# Mutating a minibinder against a Pseudomonadota transcriptional regulator

The target is a transcriptional regulator from Pseudomonadota.

Target sequence: MTITKSELKKMQASAADACKLMKVLSNSDRMMLLCEIGQGEKCVSELEAALDLHQPTLSQQLTVLRKEKLVKTRREGKQIYYSLASEVAVAVMGLLYKYYCKK

Starting binder sequence: SSEEEERLRRFGEELGEVFLAEFRRRHPEVDAVPESRRRKVATIFRALGAAVATSLADEGATPDELMELFEREAEERLRELAERFAREARQ

Predicted starting complex, target first:
């Protein structure tokens, strides 16, 4: 019984995606942003008011999250609203909370 | 403590299952391969989960340092698997 080359390549890509996800989640600013957005869709001003995270860092971190497909955007007038876009990220955040953040 | 070791082990197992589930979702054809091969795939993702868990348990490291350790461990595991497969393919 042997893993095929095609299977190995797909597994390597998937593991690389998993590693990248963990790297993205390893930043406290990004984790706080994801947790806040997970409570409900938020625009930039709401995130800034809820978190001690200001421009330009806030926009830089949101750009990372969007490029990594952890959040998605919806435009409403002049506002951009962020919502969660990755079920895998939500699952990992839940495990991290369960095992490392619960009292 | 042994309670912390058990928590780390459980976290690693559950994390591995999350990554495996995502792999199967992205590559549903894996469900059609023989069971023995599916078990090998699952074992590899469980090993990835365990490596991540070990990296996160490193005491005294900042969150960024922990993720650097995780990244190194995961890359080493992937490299080891790729080398193993290359040897088996040449046989």
């Amino acid at each position: 019984m042997t893993i095929t080359k095609s299977e190995l390549k797909k597994m390597q890509a998937s593991a690389a995606d998993a590693c990248k996800l963990m790297k993205v989640l390893s930043n406290s600013d990004r984790m706080m942003l994801l947790c806040e957005i997970g409570q409900g869709e938020k625009c930039v001003s709401e995130l800034e008011a809820a978190l001690d995270l200001h421009q330009p860092t806030l926009s830089q971190q949101l750009t990372v999250l969007r490029k990594e497909k952890l959040v998605k955007t919806r435009r409403e007038g002049k506002q951009i609203y962020y919502s969660l876009a990755s079920e895998v990220a939500v699952a990992v955040m839940g495990l991290l909370y369960k095992y490392y953040c619960k009292k | 403590s042994s309670e912390e070791e058990e928590r780390l082990r459980r976290f690693g197992e559950e994390l591995g299952e999350v990554f495996l589930a995502e792999f199967r979702r992205r590559h549903p054809e894996v469900d059609a391969v023989p069971e023995s091969r599916r078990r090998k795939v699952a074992t590899i993702f469980r090993a990835l989960g365990a490596a991540v868990a070990t990296s996160l348990a490193d005491e005294g490291a900042t969150p960024d340092e922990l993720m650097e350790l995780f990244e190194r461990e995961a890359e080493e595991r992937l490299r080891e698997l790729a080398e193993r497969f290359a040897r088996e393919a040449r046989q």

Every structure and every effect on binding described here is a computer prediction, not a measurement.

## F45I

What happens when Phe45, in the binder's third helix, becomes isoleucine? The design is predicted to bind worse than the start, which remains the running best. Phe45 rests against the target's Met11 and Ser14, whereas the mutant cannot be placed reliably on the target. Isoleucine is also hydrophobic, but its shorter, branched shape probably cannot replace the flat ring.

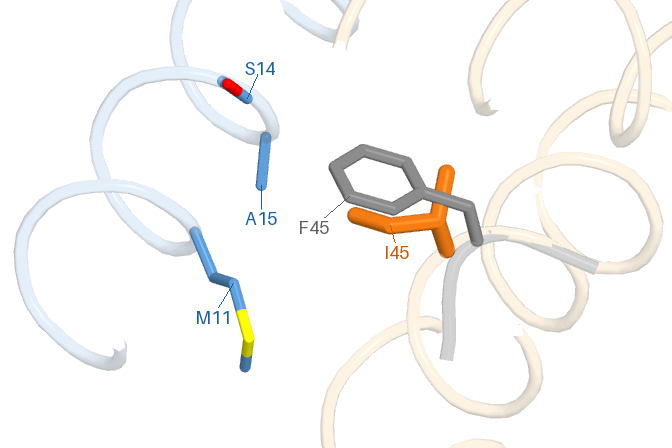
F45I beside target Met11, Ser14 and Ala15, with the old side chain in gray, the new one in orange and target residues in blue. The close-ups each come from a single predicted structure, whose polar contacts are dashed; the discussion ignores those that don't recur across predictions.

## F11L

How does leucine fare in place of Phe11, in the binder's first helix? Predicted affinity rises, and F11L enters the running best. Leucine keeps the ring's contacts with target Leu95, Tyr99 and Tyr100 but gives up Leu96, while binder Leu56 now reaches target Met22. The smaller side chain may let the helices settle more comfortably against the target.

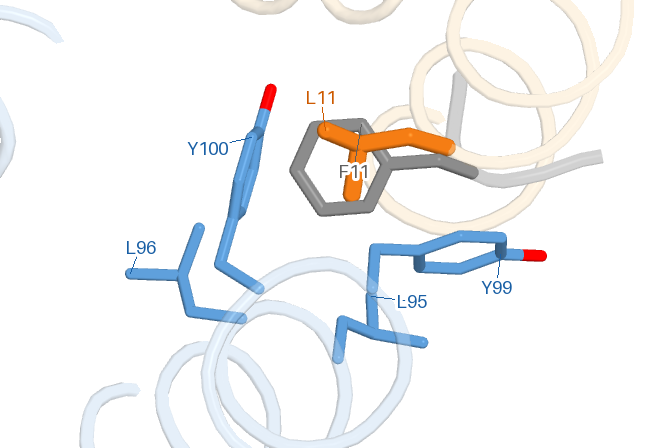
F11L with target Leu95, Leu96, Tyr99 and Tyr100.

## P63E

Does it matter if Pro63, in the binder's fourth helix, becomes glutamate? Predicted binding is about the same, so the mutation is set aside. Proline only grazes target Ser26, while glutamate lies against it, hydrogen-bonds to it and forms a salt bridge with target Arg30. Binder Met67 and Ala89 also pick up target Lys23 and Thr2, respectively. The new polar bonds may only repay the cost of pulling those groups away from water.

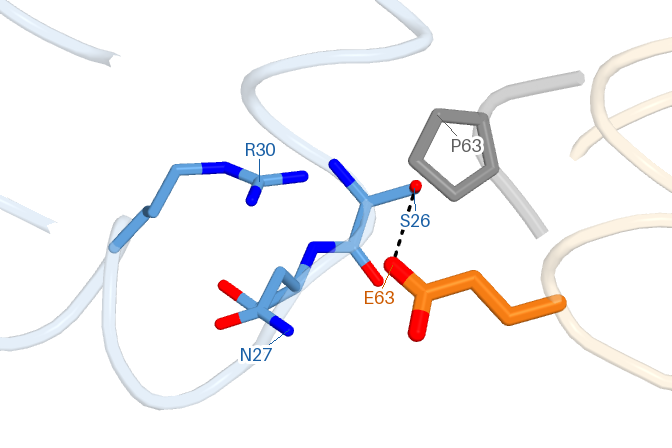
P63E near target Ser26, Asn27 and Arg30, with the old binder laid onto the new pose.

## F23N

What does asparagine do in place of Phe23, in the binder's first helix? It brings a large predicted loss, and phenylalanine stays. The ring lies against target Lys10 and Met11, and without it the model finds no convincing bound arrangement. A short, polar amide is probably a poor partner for methionine and the hydrocarbon stem of lysine.

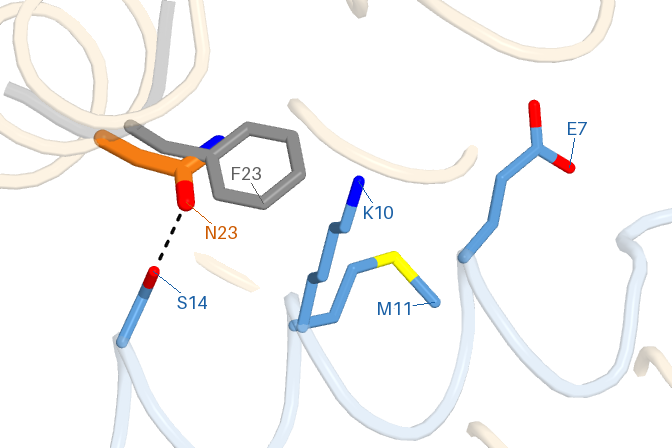
F23N with target Glu7, Lys10, Met11 and Ser14.

## E14M

And if Glu14, in the same binder helix, becomes methionine? The design is predicted to bind far more weakly and is dropped. Glu14 touches target Leu95 and Tyr99, hydrogen-bonds to that tyrosine and forms a salt bridge with target Lys98. Methionine offers neither the charge nor a comparable hydrogen bond, which may be why the mutant's placement is uncertain.

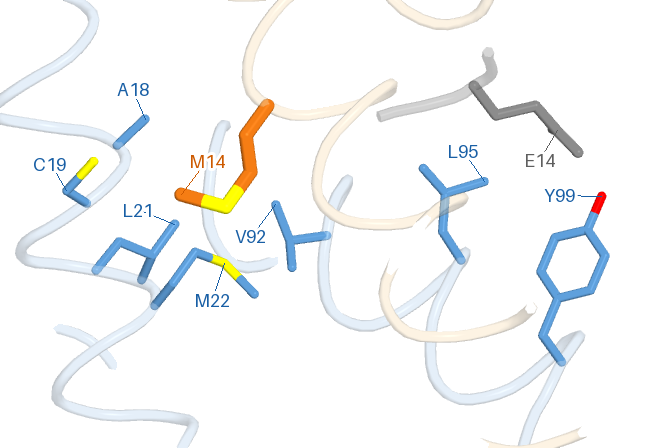
E14M laid onto the earlier design's pose, with target Ala18, Cys19, Leu21, Met22, Val92, Leu95 and Tyr99.

## E29Y

What follows from replacing Glu29, in the binder's second helix, with tyrosine? Predicted affinity hardly moves, and the running best keeps glutamate. A salt bridge to target Lys10 gives way to a contact with target Glu7, and binder Leu11 loses touch with target Leu95. The new packing may roughly offset these losses, so this salt bridge appears replaceable.

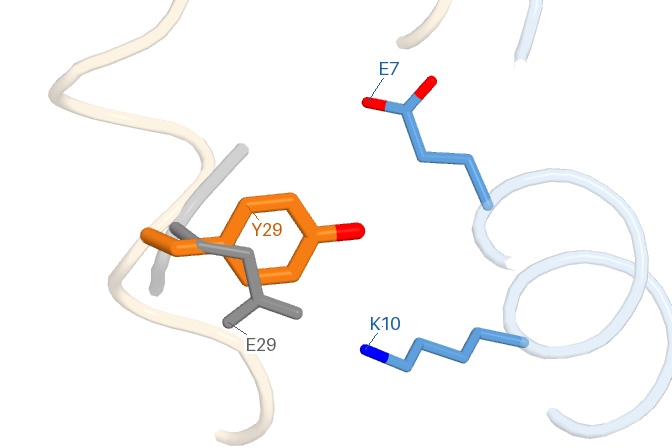
E29Y with target Glu7 and Lys10.

## F85E

How does the design respond when Phe85, in the binder's fourth helix, becomes glutamate? It outperforms the running best in silico and takes its place. Phe85 touches target Thr2, whereas Glu85 has no lasting partner on the target, and binder Leu11 slips away from target Leu95. The contacts do not explain the gain, though a charged side chain might suit an exposed position better than an oily ring.

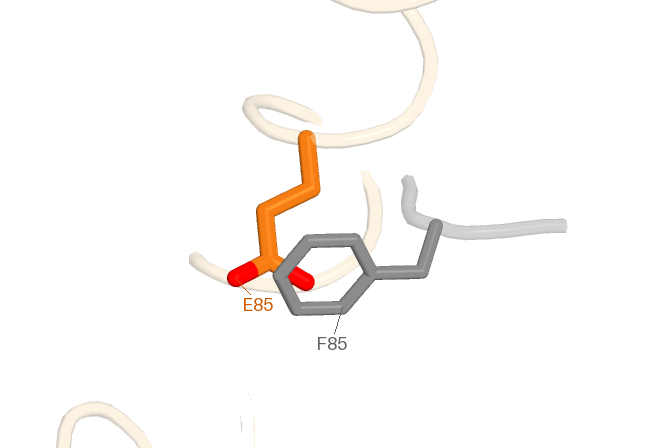
F85E with the old binder laid onto the new pose and no target residue close enough to draw.

## A61L

What is the effect of leucine in place of Ala61, in a binder loop? Predicted affinity falls, so alanine is retained. Neither side chain makes consistent contact with the target, leaving no direct explanation. The bulkier residue may disturb the loop between the third and fourth helices.

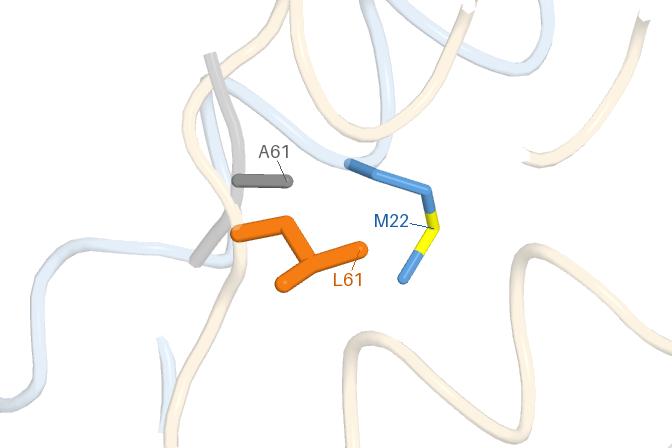
A61L with target Met22.

## E14W

How does tryptophan compare with glutamate at binder position 14? It underperforms by a wide margin in silico, and Glu14 stays. No dependable complex emerges, and the large ring cannot reproduce glutamate's combination of a salt bridge to target Lys98 and a hydrogen bond to target Tyr99. Together with E14M, this suggests that hydrophobic surface is no substitute for those polar interactions.

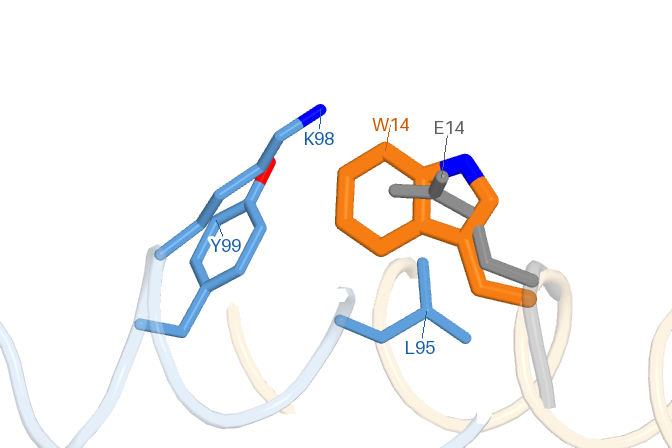
E14W with target Leu95, Lys98 and Tyr99.

## L15D

What if the binder's neighboring Leu15 becomes aspartate? The design is predicted to bind much worse and is discarded. Leu15 nestles against target Val92 and Leu95, while the mutant has no well-defined position on the target. Burying a carboxylate against these nonpolar residues is likely costly, and aspartate is also a poorer helix former.

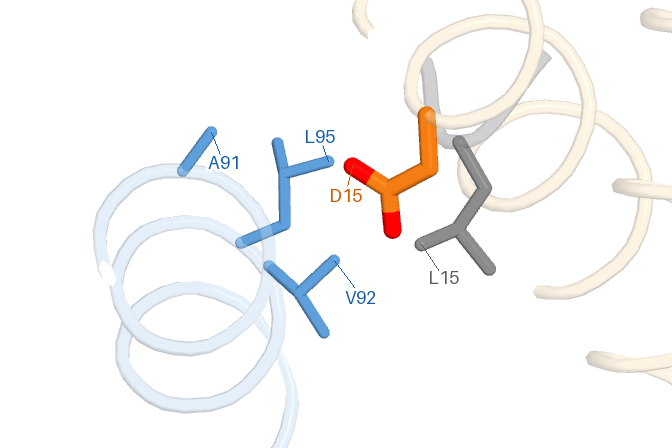
L15D laid onto the earlier design's pose, with target Ala91, Val92 and Leu95.

## V33L

Does exchanging Val33 for leucine in a binder loop make a difference? The design is predicted to bind more tightly and becomes the running best, alongside F11L and F85E. Valine only just reaches target Glu7, whereas leucine sits against it. The extra length probably closes a gap, since even a charged residue like glutamate has a carbon stem that can support packing.

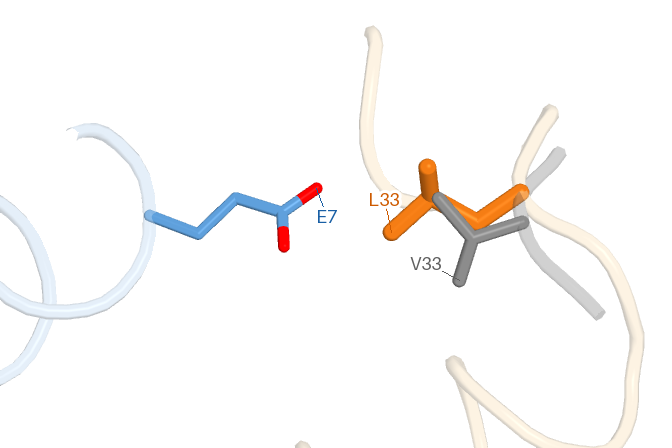
V33L with target Glu7.

## F23V

What comes of putting valine in place of the binder's Phe23? Predicted affinity falls sharply, and the running best is unchanged. Where the ring covers target Lys10 and Met11, valine yields no trustworthy docking. Because polar asparagine and nonpolar valine both fare so poorly, the likely common cause is the loss of the ring's size and reach.

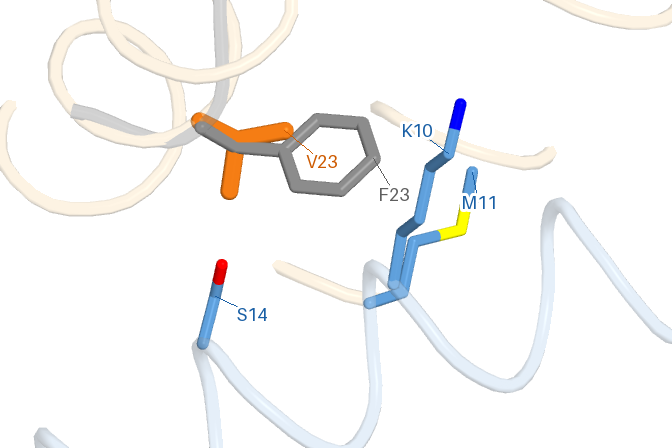
F23V with target Lys10, Met11 and Ser14.

## I44L

What happens when Ile44, in the binder's third helix, becomes its isomer leucine? The result is a predicted loss, so isoleucine remains. Both residues touch target Met11, and the contacts alone do not account for the difference. Moving the branch point may make for a less snug fit against the methionine.

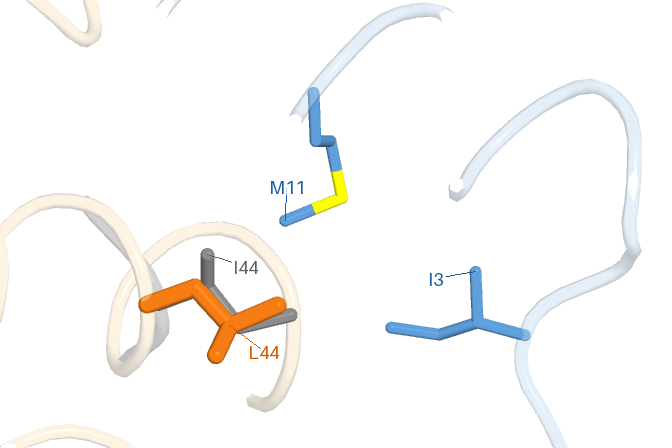
I44L with target Ile3 and Met11.

## F23Y

How does tyrosine fare at binder position 23? It performs about as well as phenylalanine in silico and is not adopted. Tyr23 meets the same target residues, Lys10 and Met11. Set beside asparagine and valine, this suggests that a large aromatic ring is what counts, with the added hydroxyl making little difference.

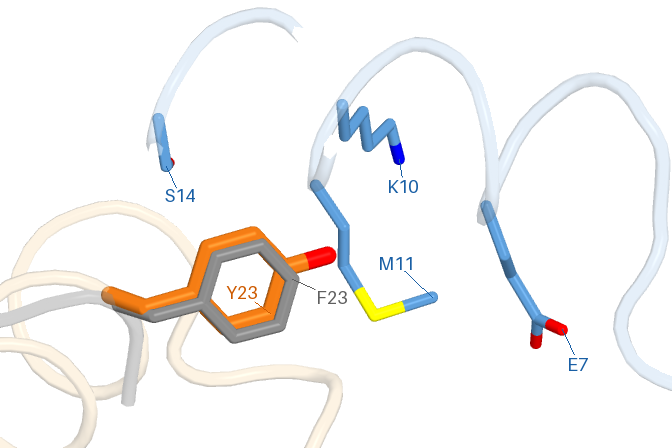
F23Y with target Glu7, Lys10, Met11 and Ser14.

## E71R

What does a charge reversal from Glu71 to arginine do in the binder's fourth helix? The design is predicted to bind far worse, and glutamate is kept. Neither residue holds a persistent contact with the target. Elsewhere, binder Lys40 gains packing against target Met1, and binder Phe19 loses target Val92. These shifts do not clearly explain so large a drop, which might instead reflect altered electrostatics or a disturbed binder fold.

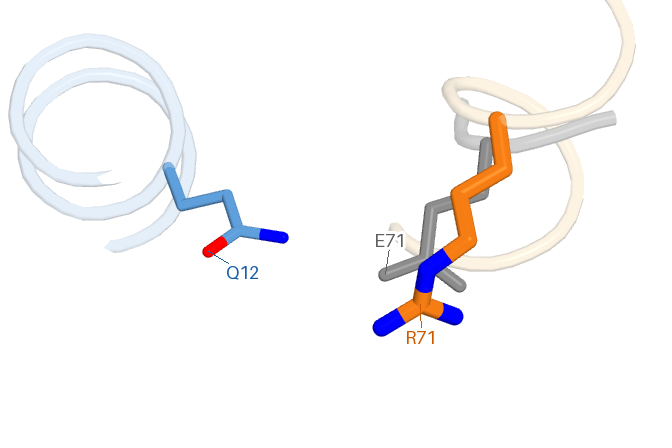
E71R with target Gln12.

## H27W

And if His27, in the loop after the binder's first helix, becomes tryptophan? A large predicted loss follows, so histidine stays. Both rings contact target Lys10, but with tryptophan the binder's Glu29 loses its salt bridge to that lysine. Binder Arg7 and Phe19 also part from target Tyr99 and Val92, respectively, while binder Leu66 gains target Met22. Since E29Y gives up the same bridge at little cost, a wider shift caused by the bulky ring seems the likelier explanation.

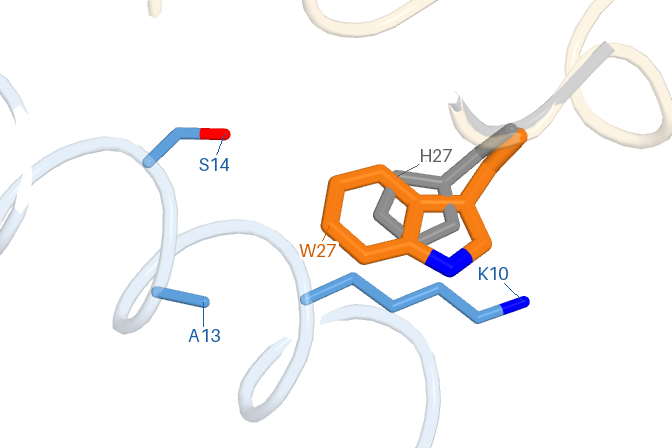
H27W with target Lys10, Ala13 and Ser14.

## K40F

How does phenylalanine serve in place of Lys40, in the binder's third helix? The design is predicted to bind more weakly and is not carried forward. Lysine touches target Ile3 and hydrogen-bonds to the backbone of target Met1. Phenylalanine keeps Ile3 and adds target Met11 but cannot make that bond. Its loss may outweigh both the added packing and a new hydrogen bond from binder Arg37 to the backbone of target Thr2.

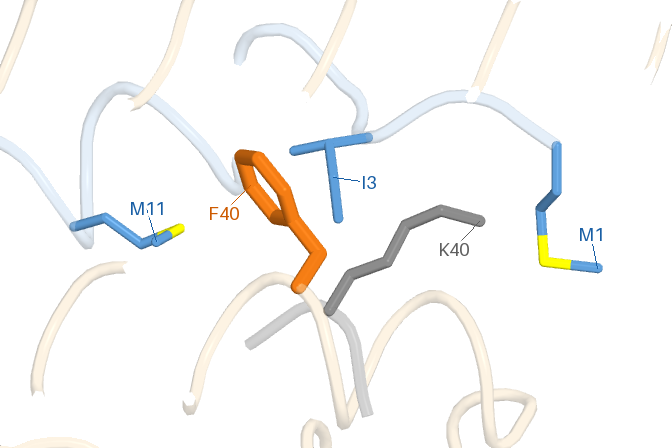
K40F with target Met1, Ile3 and Met11.

## P63E with F85E and V33L in place

What does glutamate do at binder position 63 now that the running best also carries F85E and V33L? This time it gives a predicted gain and is kept. Here Pro63 touches target Lys23, while Glu63 lies against target Cys19 and Lys20, and the backbone of binder Ala61 gains a hydrogen bond to Lys23. Removing the rigid proline may let the adjoining loop adjust, and the nearby lysines may favor a negative charge, although no salt bridge appears. The partners differ from those in the earlier P63E design, suggesting that a mutation's value depends on how the rest of the binder sits.

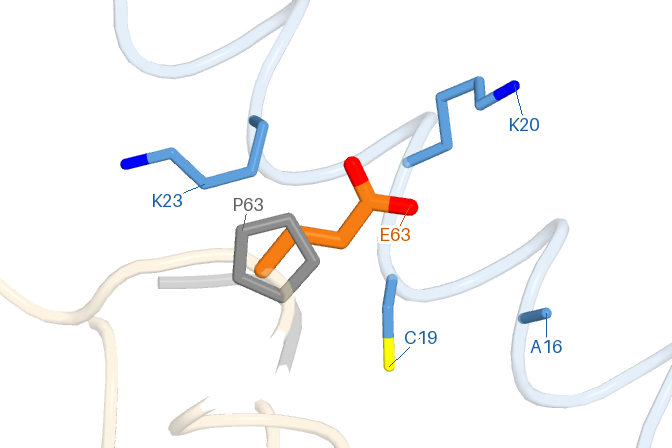
P63E with target Ala16, Cys19, Lys20 and Lys23.

## F11L, V33L, P63E and F85E together

The best design overall carries these four mutations. It is predicted to bind far better than the start, and its interface is modelled with confidence.

Final binder sequence: SSEEEERLRRLGEELGEVFLAEFRRRHPEVDALPESRRRKVATIFRALGAAVATSLADEGATEDELMELFEREAEERLRELAEREAREARQ

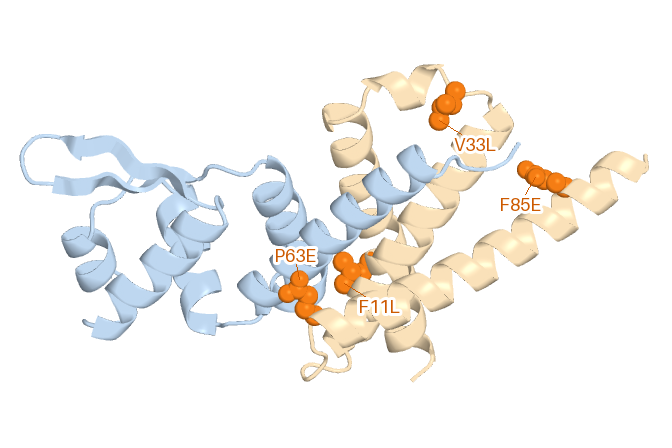
The whole final complex, with the target in pale blue, the binder in pale orange and the side chains that differ from the start as orange spheres.

The predictions favor a binder whose first helix lays nonpolar side chains along the target's helical stretch from Val88 to Tyr100. Binder position 15 suits a hydrophobic residue facing target Val92 and Leu95. At position 11, leucine is preferred to phenylalanine, and in the final model it touches target Leu95 as well as Tyr99 and Tyr100. Beside this oily patch, position 14 favors glutamate, which engages both Lys98 and Tyr99 of the target.

Around the target's Lys10 and Met11, the predictions favor particular shapes: phenylalanine or tyrosine at binder position 23, phenylalanine over isoleucine at 45, and isoleucine over leucine at 44. Closer to the target's N terminus, they favor leucine at binder position 33 to reach Glu7, and lysine at 40 to bond with the Met1 backbone. On the binder's fourth helix, glutamate is preferred at 85 and, with the other mutations present, at 63.

The predictions argue against shrinking the binder's rings at 23 and 45, putting aspartate at 15, trading Glu14 or Lys40 for hydrophobic residues, and adding bulk at loop positions 27 and 61. They also disfavor reversing the charge at 71, even though that residue has no steady partner on the target. Above all, they favor side chains that match the local shape and polarity of the target over those that simply add contacts.